The target is isopentenyldiphosphate isomerase from Aquimarina, possibly just one domain of it: MAGFFILLMADEFIDILNKDGTPTQTTALKSEAHKLGLFHKSVHLWIATPKKELIIQKRAANKDTFPDLWDVSVAGHIGAGEEAQQALIRETKEEIGIVVTKESLRFIGVRCSQKKPTLSIIDNEYQYLYIALLNLEVENCKLQREEVAELKAISIPSFEQKITKGNLTEFVPHGKDYYTLILAHINALFGS

The starting binder is a 115-residue nanobody (VHH): QVQLQESGGGLVQAGGSLRLSCAVSGIDFSSKAMYWYRQAPGKQRELVAIILSNGREFYADSAKGRFTISRDNTKNTVYLQMDNLKPEDTAVYYCNAFLRRKEYWGQGTQVTVSS

The predicted pose of the binder on its target:
Amino acid sequence: MAGFFILLMADEFIDILNKDGTPTQTTALKSEAHKLGLFHKSVHLWIATPKKELIIQKRAANKDTFPDLWDVSVAGHIGAGEEAQQALIRETKEEIGIVVTKESLRFIGVRCSQKKPTLSIIDNEYQYLYIALLNLEVENCKLQREEVAELKAISIPSFEQKITKGNLTEFVPHGKDYYTLILAHINALFGS
Amino acid sequence: QVQLQESGGGLVQAGGSLRLSCAVSGIDFSSKAMYWYRQAPGKQRELVAIILSNGREFYADSAKGRFTISRDNTKNTVYLQMDNLKPEDTAVYYCNAFLRRKEYWGQGTQVTVSS
């Protein structure tokens, strides 16, 4: 029963949403939600630094979805009964070893995302989007190697150029509109 | 103390126009990005537009092509020109600033678009 241990260790109960994002008041296992295409909640955090850098993570090679692609600084599912900020604080500590406070997180919106990353996974999410300006050095982060292969600082102008030129093939395919929205909010941090 | 005061809301026919204003005091306005958000009844607050201190603009998809954000640094005021209004634009509109890890919100101004 080699596969059973992986399912138990990685699986979790999550709150199920209607297609329009309203609560159903029911829960399911994440694996069930992905099999059936049930809508659920996740968090995304983009971390910028005072050096005008954006922190990005490379997904581990053995991830079920989008292995080896660059992605947001921190992302994860919101557990059943967990609030978005609670999930983000937990995921940030788990994935990159950084403790953040609610006060350092700025909520910037909710986005509906529907993806079929594999033939057997239907990932329908309402993504709760956050940004933070943190004085963070990548070298001081402690990575959860099962989830994160690498953490990197990229200059905001360089990232903007990639979006503008459509050169995002090494990134999770969230779409140009997603990356453009994130960039607008990140640039606003430095114009305030 | 920071203050944001919206004005210019009201009732308008579909297809009509409104210009919202937000007067800002208590911050160095010319160096800050400014935001417009809106919230319809029963819905989450959503972004409408952002204007950076250098004048760069960003629009949510619902606003593109119909709304224009602008700023006047001599009057410490940000504007939202809303054209070709639709009933789904009915909401309370808020101006917003974010600095030093604090969010500042105005009281909001009601926009109602009749069909």

The site centres on the target's C-terminal helix, around Thr180 to Leu189, with Glu160 and the strand residue Arg106 nearby. The binder lays CDR2 along that helix and meets Arg106 with CDR1 and CDR3. Numbering is sequential along each chain and follows no antibody scheme.

All structures and binding outcomes here are computed predictions, and none comes from an experiment. Each variant adds one mutation to the template, meaning the best design so far, and is compared with it.

## Phenylalanine 98 to tryptophan

In the binder's CDR3, Phe98 rests against the target's Arg106 and Leu189. Tryptophan here is predicted to be harmful. It keeps Arg106 but loses Leu189, and the binder's Phe58 also comes away from target Leu181. The larger ring probably fits this space less well and disturbs packing along the helix.

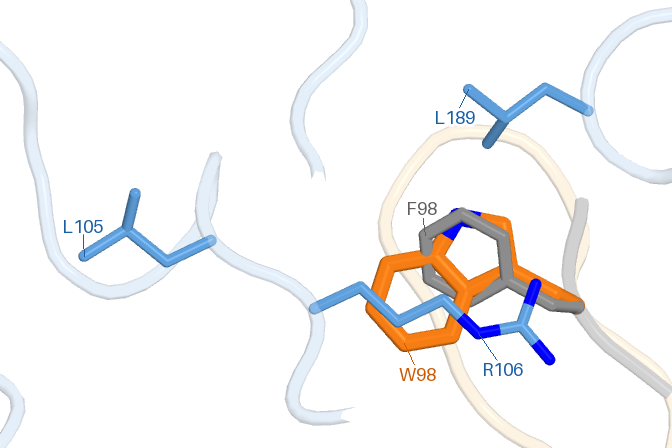
Phenylalanine 98 (gray) to tryptophan (orange), with target residues Leu105, Arg106 and Leu189 in blue. Each close-up shows one of several predicted models, with close polar atoms joined by dashes; the text follows the consensus of the predictions, so the two can differ.

## Serine 53 to aspartate

Ser53 of CDR2 only grazes the target's Gly191. Aspartate gives a large predicted loss, leaving no reliable bound arrangement. One possible reason is that it brings a negative charge close to the backbone oxygens and terminal carboxylate at the end of the target chain.

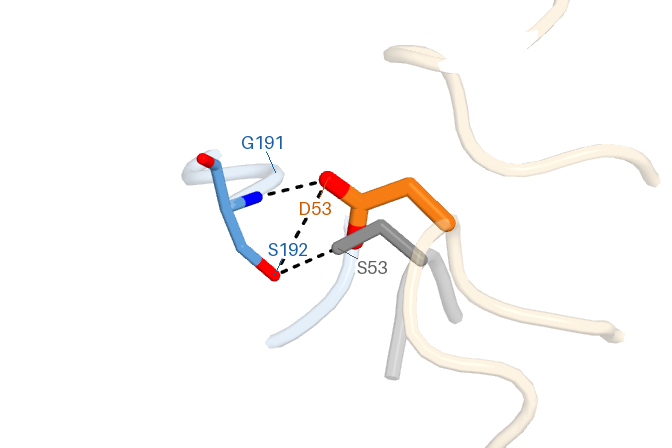
Serine 53 to aspartate, beside target Gly191 and Ser192.

## Leucine 52 to asparagine

The neighbouring CDR2 residue, Leu52, lies against target Asn187 and Ala188. The asparagine variant is expected to be a stronger binder and becomes the template.

Asn52 keeps the Ala188 contact, and both it and binder Arg56 form hydrogen bonds to the backbone of target Ser192. A small polar amide seems to suit this exposed backbone, enough to offset the loss of a salt bridge between binder Glu103 and target Arg106.

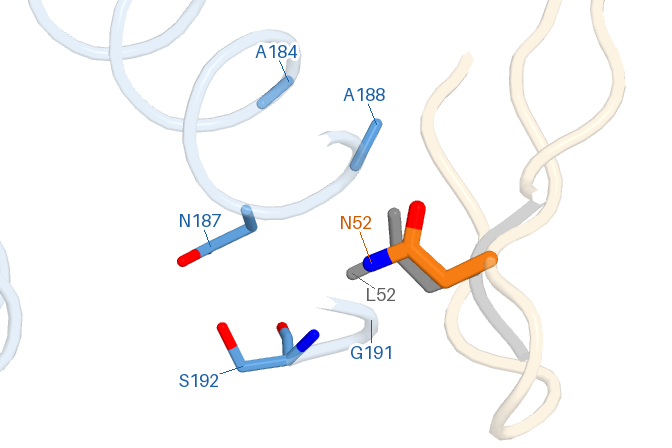
Leucine 52 to asparagine, with target Asn187, Ala188, Gly191 and Ser192.

## Asparagine 54 to leucine

Asn54, also in CDR2, hydrogen-bonds to the backbone of target Gly191. Leucine is predicted to be very harmful, and the complex can no longer be modelled with confidence. Its side chain is similar in size but cannot form hydrogen bonds, which suggests that the polar link matters.

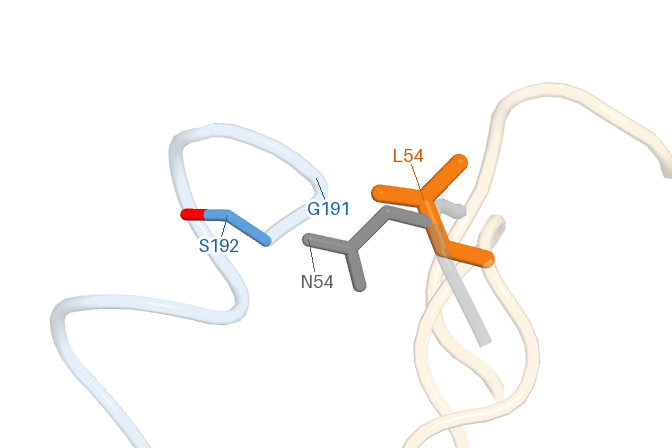
Asparagine 54 to leucine, near target Gly191 and Ser192.

## Phenylalanine 58 to leucine

The ring of Phe58 in CDR2 covers Thr180, Leu181 and Ala184 on the target helix. With leucine, the nanobody is expected to be a much weaker binder, and its placement becomes uncertain. Leucine is still hydrophobic, but probably lacks the breadth to span a full helical turn.

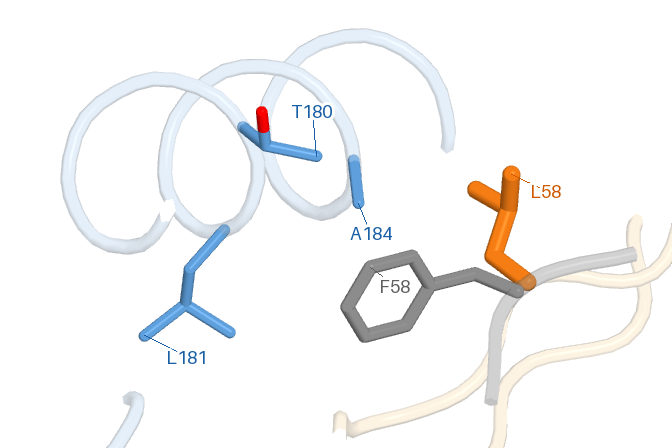
Phenylalanine 58 to leucine, facing target Thr180, Leu181 and Ala184.

## Serine 53 to isoleucine

This mutation puts a branched hydrocarbon where binder Ser53 brushes target Gly191. The result is a predicted loss. Ile53 does pack against Gly191, and binder Asn52 gains contact with Gly191 and Ser192, but binder Arg101 leaves target Ser104. Extra bulk at this edge may shift the nanobody at the expense of CDR3.

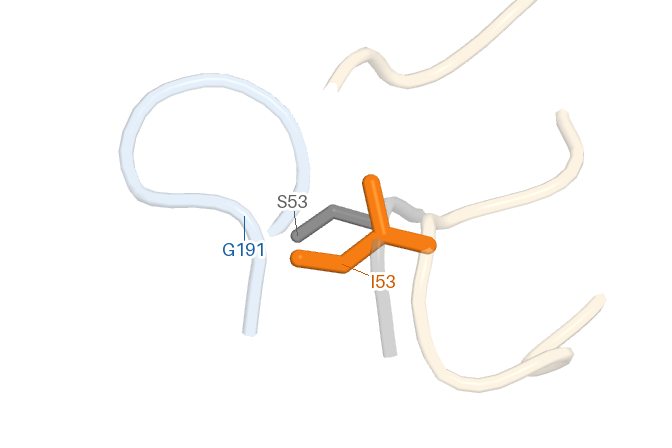
Serine 53 to isoleucine, next to target Gly191.

## Tyrosine 35 to lysine

In the template, Tyr35 of CDR1 leans on the target's Arg106. Lysine brings a large predicted loss, with no dependable binding position. An aromatic ring makes a good partner for arginine, whereas lysine likely gives up that packing and adds repulsion between positive charges.

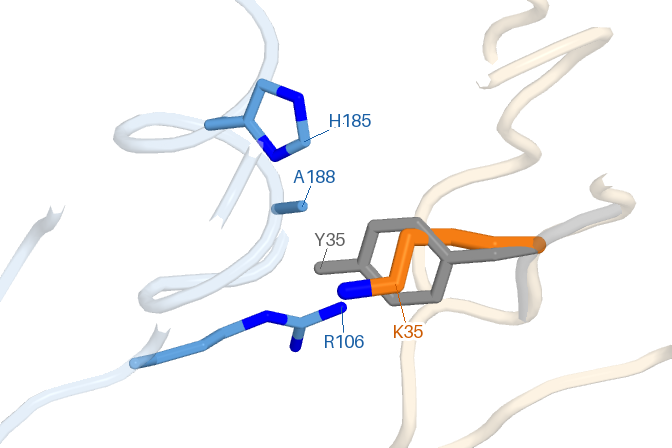
Tyrosine 35 to lysine, overlaid on the template's pose, with target Arg106, His185 and Ala188.

## Arginine 56 to tryptophan

Arg56 in CDR2 makes two polar links to the target, a salt bridge to Glu160 and a hydrogen bond to the Ser192 backbone. Replacing it with tryptophan is predicted to be very harmful. No convincing complex emerges, plausibly because the rigid, neutral ring cannot replace the charge pair.

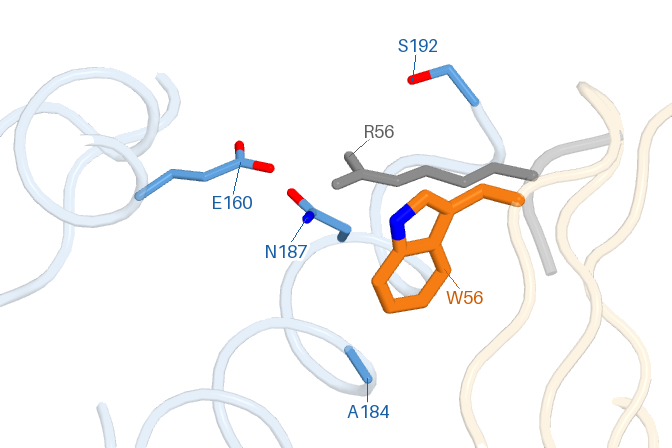
Arginine 56 to tryptophan, with target Glu160, Ala184, Asn187 and Ser192.

## Arginine 101 to isoleucine

Arg101 of CDR3 sits against target Ser104. Isoleucine is expected to make a weaker binder. It only skims the target's Glu103, although binder Ser53 gains a hydrogen bond to the target's Gly191 backbone and the binder's own Glu103 regains its salt bridge to Arg106. These mixed changes do not clearly explain the result.

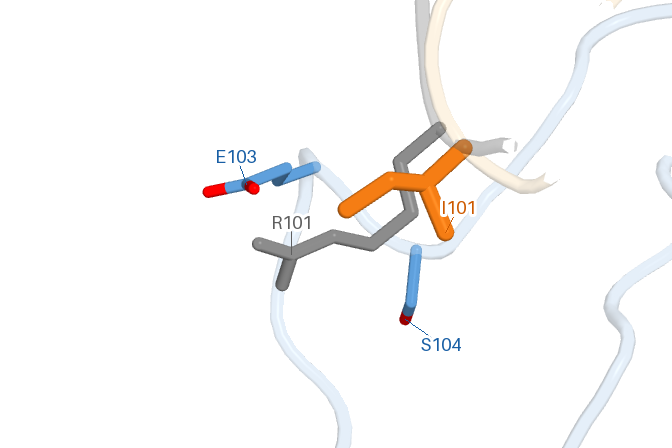
Arginine 101 to isoleucine, near target Glu103 and Ser104.

## Isoleucine 50 to histidine

Ile50 in CDR2 presses on Ala184 and His185 of the target helix. A large predicted loss follows the change to histidine, and the nanobody has no well-defined position. A flat, polar ring is probably a poor substitute in a close hydrophobic contact.

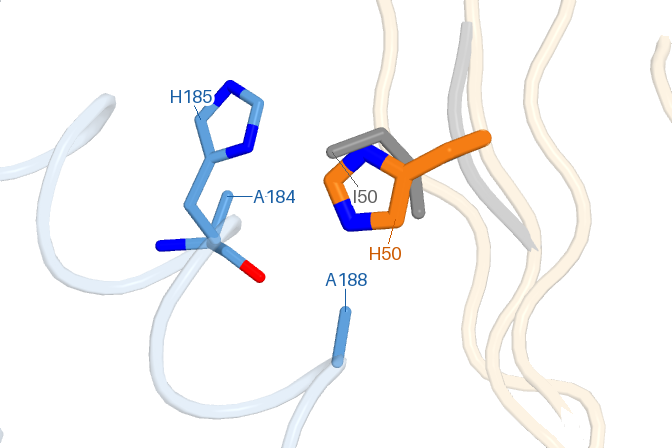
Isoleucine 50 to histidine, overlaid on the template's pose, with target Ala184, His185 and Ala188.

## Arginine 101 to histidine

Here histidine replaces binder Arg101, the residue touching target Ser104. The mutation is predicted to be harmless but offers no gain, so the template keeps arginine. His101 makes only glancing contact with target Glu103, Ser104 and Leu133. Given the isoleucine result, this position may prefer a polar residue without needing arginine itself.

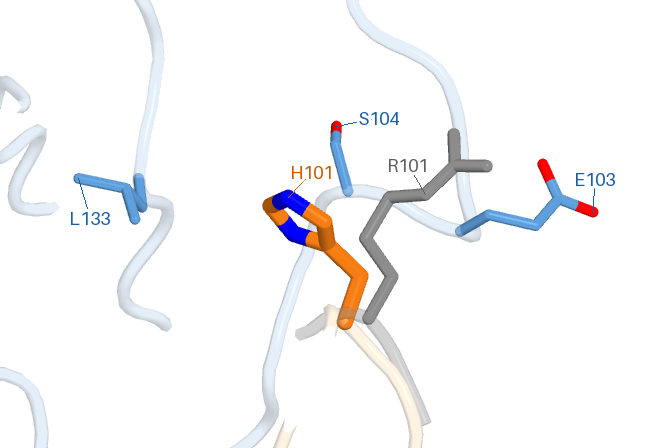
Arginine 101 to histidine, with target Glu103, Ser104 and Leu133.

## Isoleucine 50 to asparagine

This variant places an amide where binder Ile50 meets target Ala184 and His185. It is expected to be a far weaker binder and yields no trustworthy complex. Two differently shaped polar residues now give the same result, pointing to a need for nonpolar packing here.

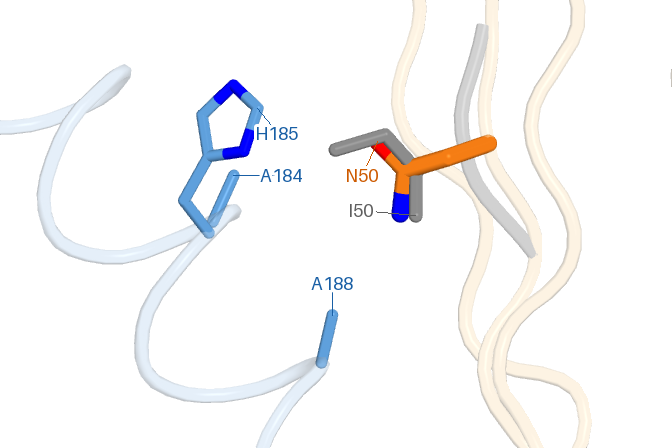
Isoleucine 50 to asparagine, overlaid on the template's pose, with target Ala184, His185 and Ala188.

## Tyrosine 35 to threonine

Threonine keeps a hydroxyl but removes the ring that binder Tyr35 sets against target Arg106. The predicted loss is large, and the binding geometry is left unresolved. Since threonine is neutral, charge repulsion cannot explain both this and the lysine result. The missing ring is the likelier common cause.

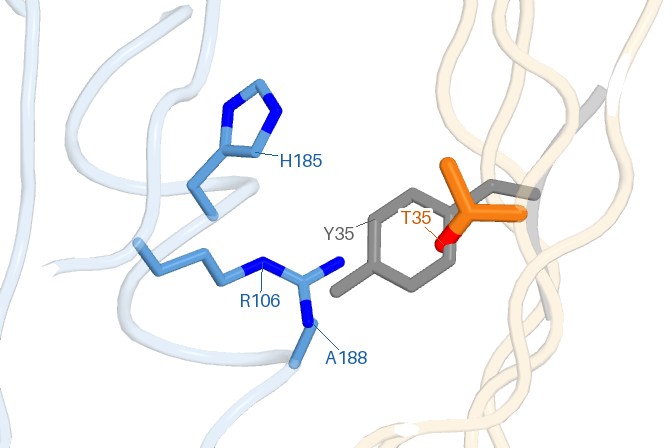
Tyrosine 35 to threonine, with target Arg106, His185 and Ala188.

## Asparagine 52 to aspartate

Binder Asn52 touches target Ala188 and hydrogen-bonds to the Ser192 backbone. Aspartate, nearly identical in shape, is predicted to be very harmful. The nanobody shifts, Asp52 holds no consistent contact, and binder Arg56 loses its bond to Ser192. Aspartate lacks the amide's hydrogen bond donor and, as at position 53, its charge may be unwelcome near the target's C-terminus.

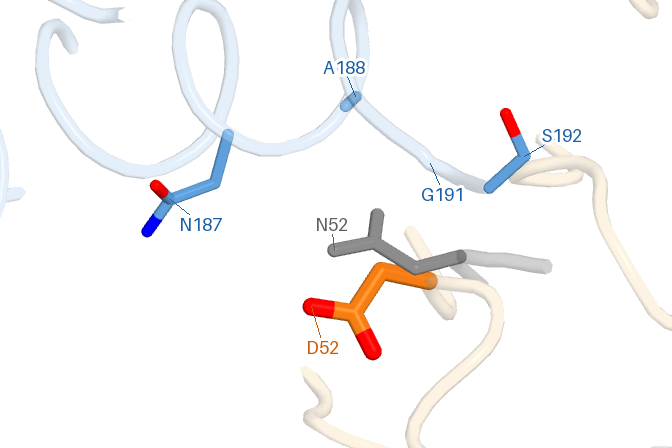
Asparagine 52 to aspartate, with target Asn187, Ala188, Gly191 and Ser192.

## Arginine 56 to alanine

Alanine trims binder Arg56, the partner of target Glu160 and Ser192, to a methyl group. This is a large predicted loss, with no credible docked arrangement. Small and bulky replacements fare alike, so the cause is probably the loss of arginine's charge and reach more than crowding.

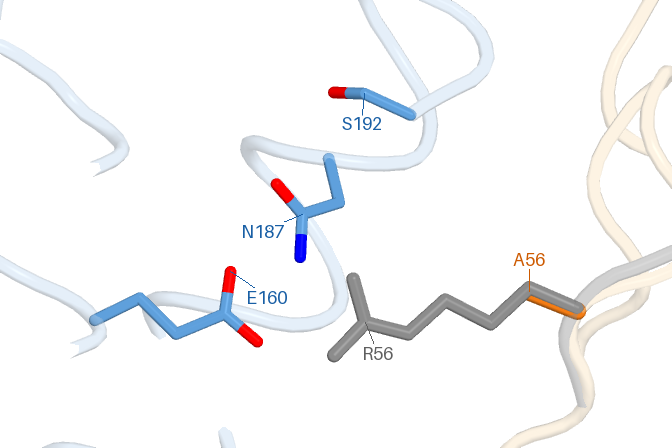
Arginine 56 to alanine, overlaid on the template's pose, with target Glu160, Asn187 and Ser192.

## Phenylalanine 98 to tyrosine

Tyrosine adds a hydroxyl to binder Phe98, which contacts target Arg106 and Leu189. The mutation is predicted to be helpful and joins Asn52 in the template.

Tyr98 retains both contacts. Elsewhere, the binder's framework Leu47 meets target His185 and its Ser53 hydrogen-bonds to the Gly191 backbone, while its Arg56 loses the bond to Ser192. Unlike tryptophan, a single ring appears to preserve the fit. The hydroxyl has no evident target partner, so the benefit may be indirect.

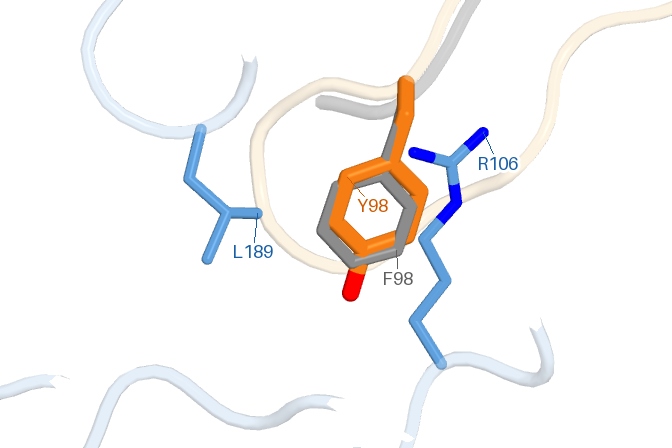
Phenylalanine 98 to tyrosine, against target Arg106 and Leu189.

## Glutamate 103 to aspartate

In the current template, the binder's Glu103 in CDR3 lies against target Arg106 and forms a salt bridge with it. Shortening it to aspartate gives a predicted gain, and the mutation is kept.

Asp103 holds the salt bridge without the packing. Binder Tyr35 and Asn52 pick up contacts with target His185 and Ala188 respectively, while binder Ser53 loses its bonds to Gly191. The shorter side chain may hold the same charge in place with less flexibility to give up.

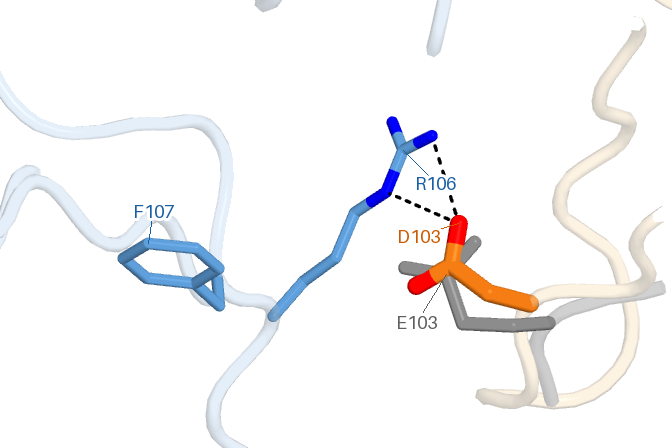
Glutamate 103 to aspartate, with target Arg106 and Phe107.

## What this target wants

The best design carries leucine 52 to asparagine, phenylalanine 98 to tyrosine and glutamate 103 to aspartate. It is expected to be a much stronger binder than the starting nanobody, and its interface is modelled with confidence.

Its sequence is: QVQLQESGGGLVQAGGSLRLSCAVSGIDFSSKAMYWYRQAPGKQRELVAIINSNGREFYADSAKGRFTISRDNTKNTVYLQMDNLKPEDTAVYYCNAYLRRKDYWGQGTQVTVSS

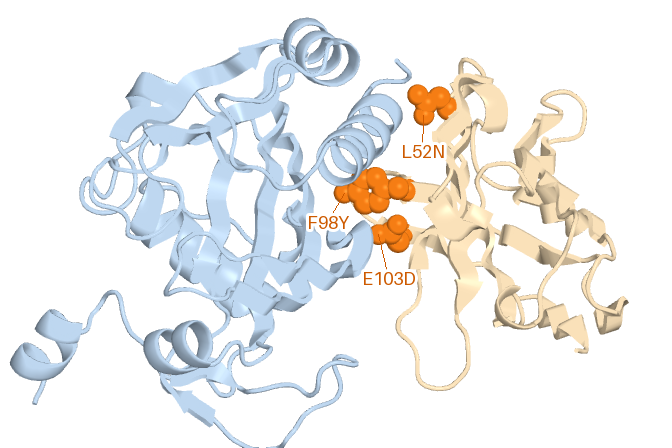
The final complex, with the target pale blue, the binder pale orange and the mutated side chains as orange spheres.

On the target helix, the predictions favor hydrophobic cover from the binder: aliphatic Ile50 against Ala184 and His185, and aromatic Phe58 across Thr180, Leu181 and Ala184. Around target Arg106, they favor the rings of Tyr35 and Tyr98 together with the short acid Asp103. Binder Asn96 also hydrogen-bonds to that arginine, though no variant tests it.

Near the target's C-terminus, the preference is for polar binder residues: neutral amides at 52 and 54, a small serine at 53, and Arg56 to pair with target Glu160. Binder position 101 accepts either arginine or histidine.

The predictions argue against acids at binder positions 52 and 53, polar residues at 50, removing the ring at 35 or 58, and replacing Arg56. They also disfavor tryptophan at 98 and branched hydrophobic side chains at 53, 54 and 101.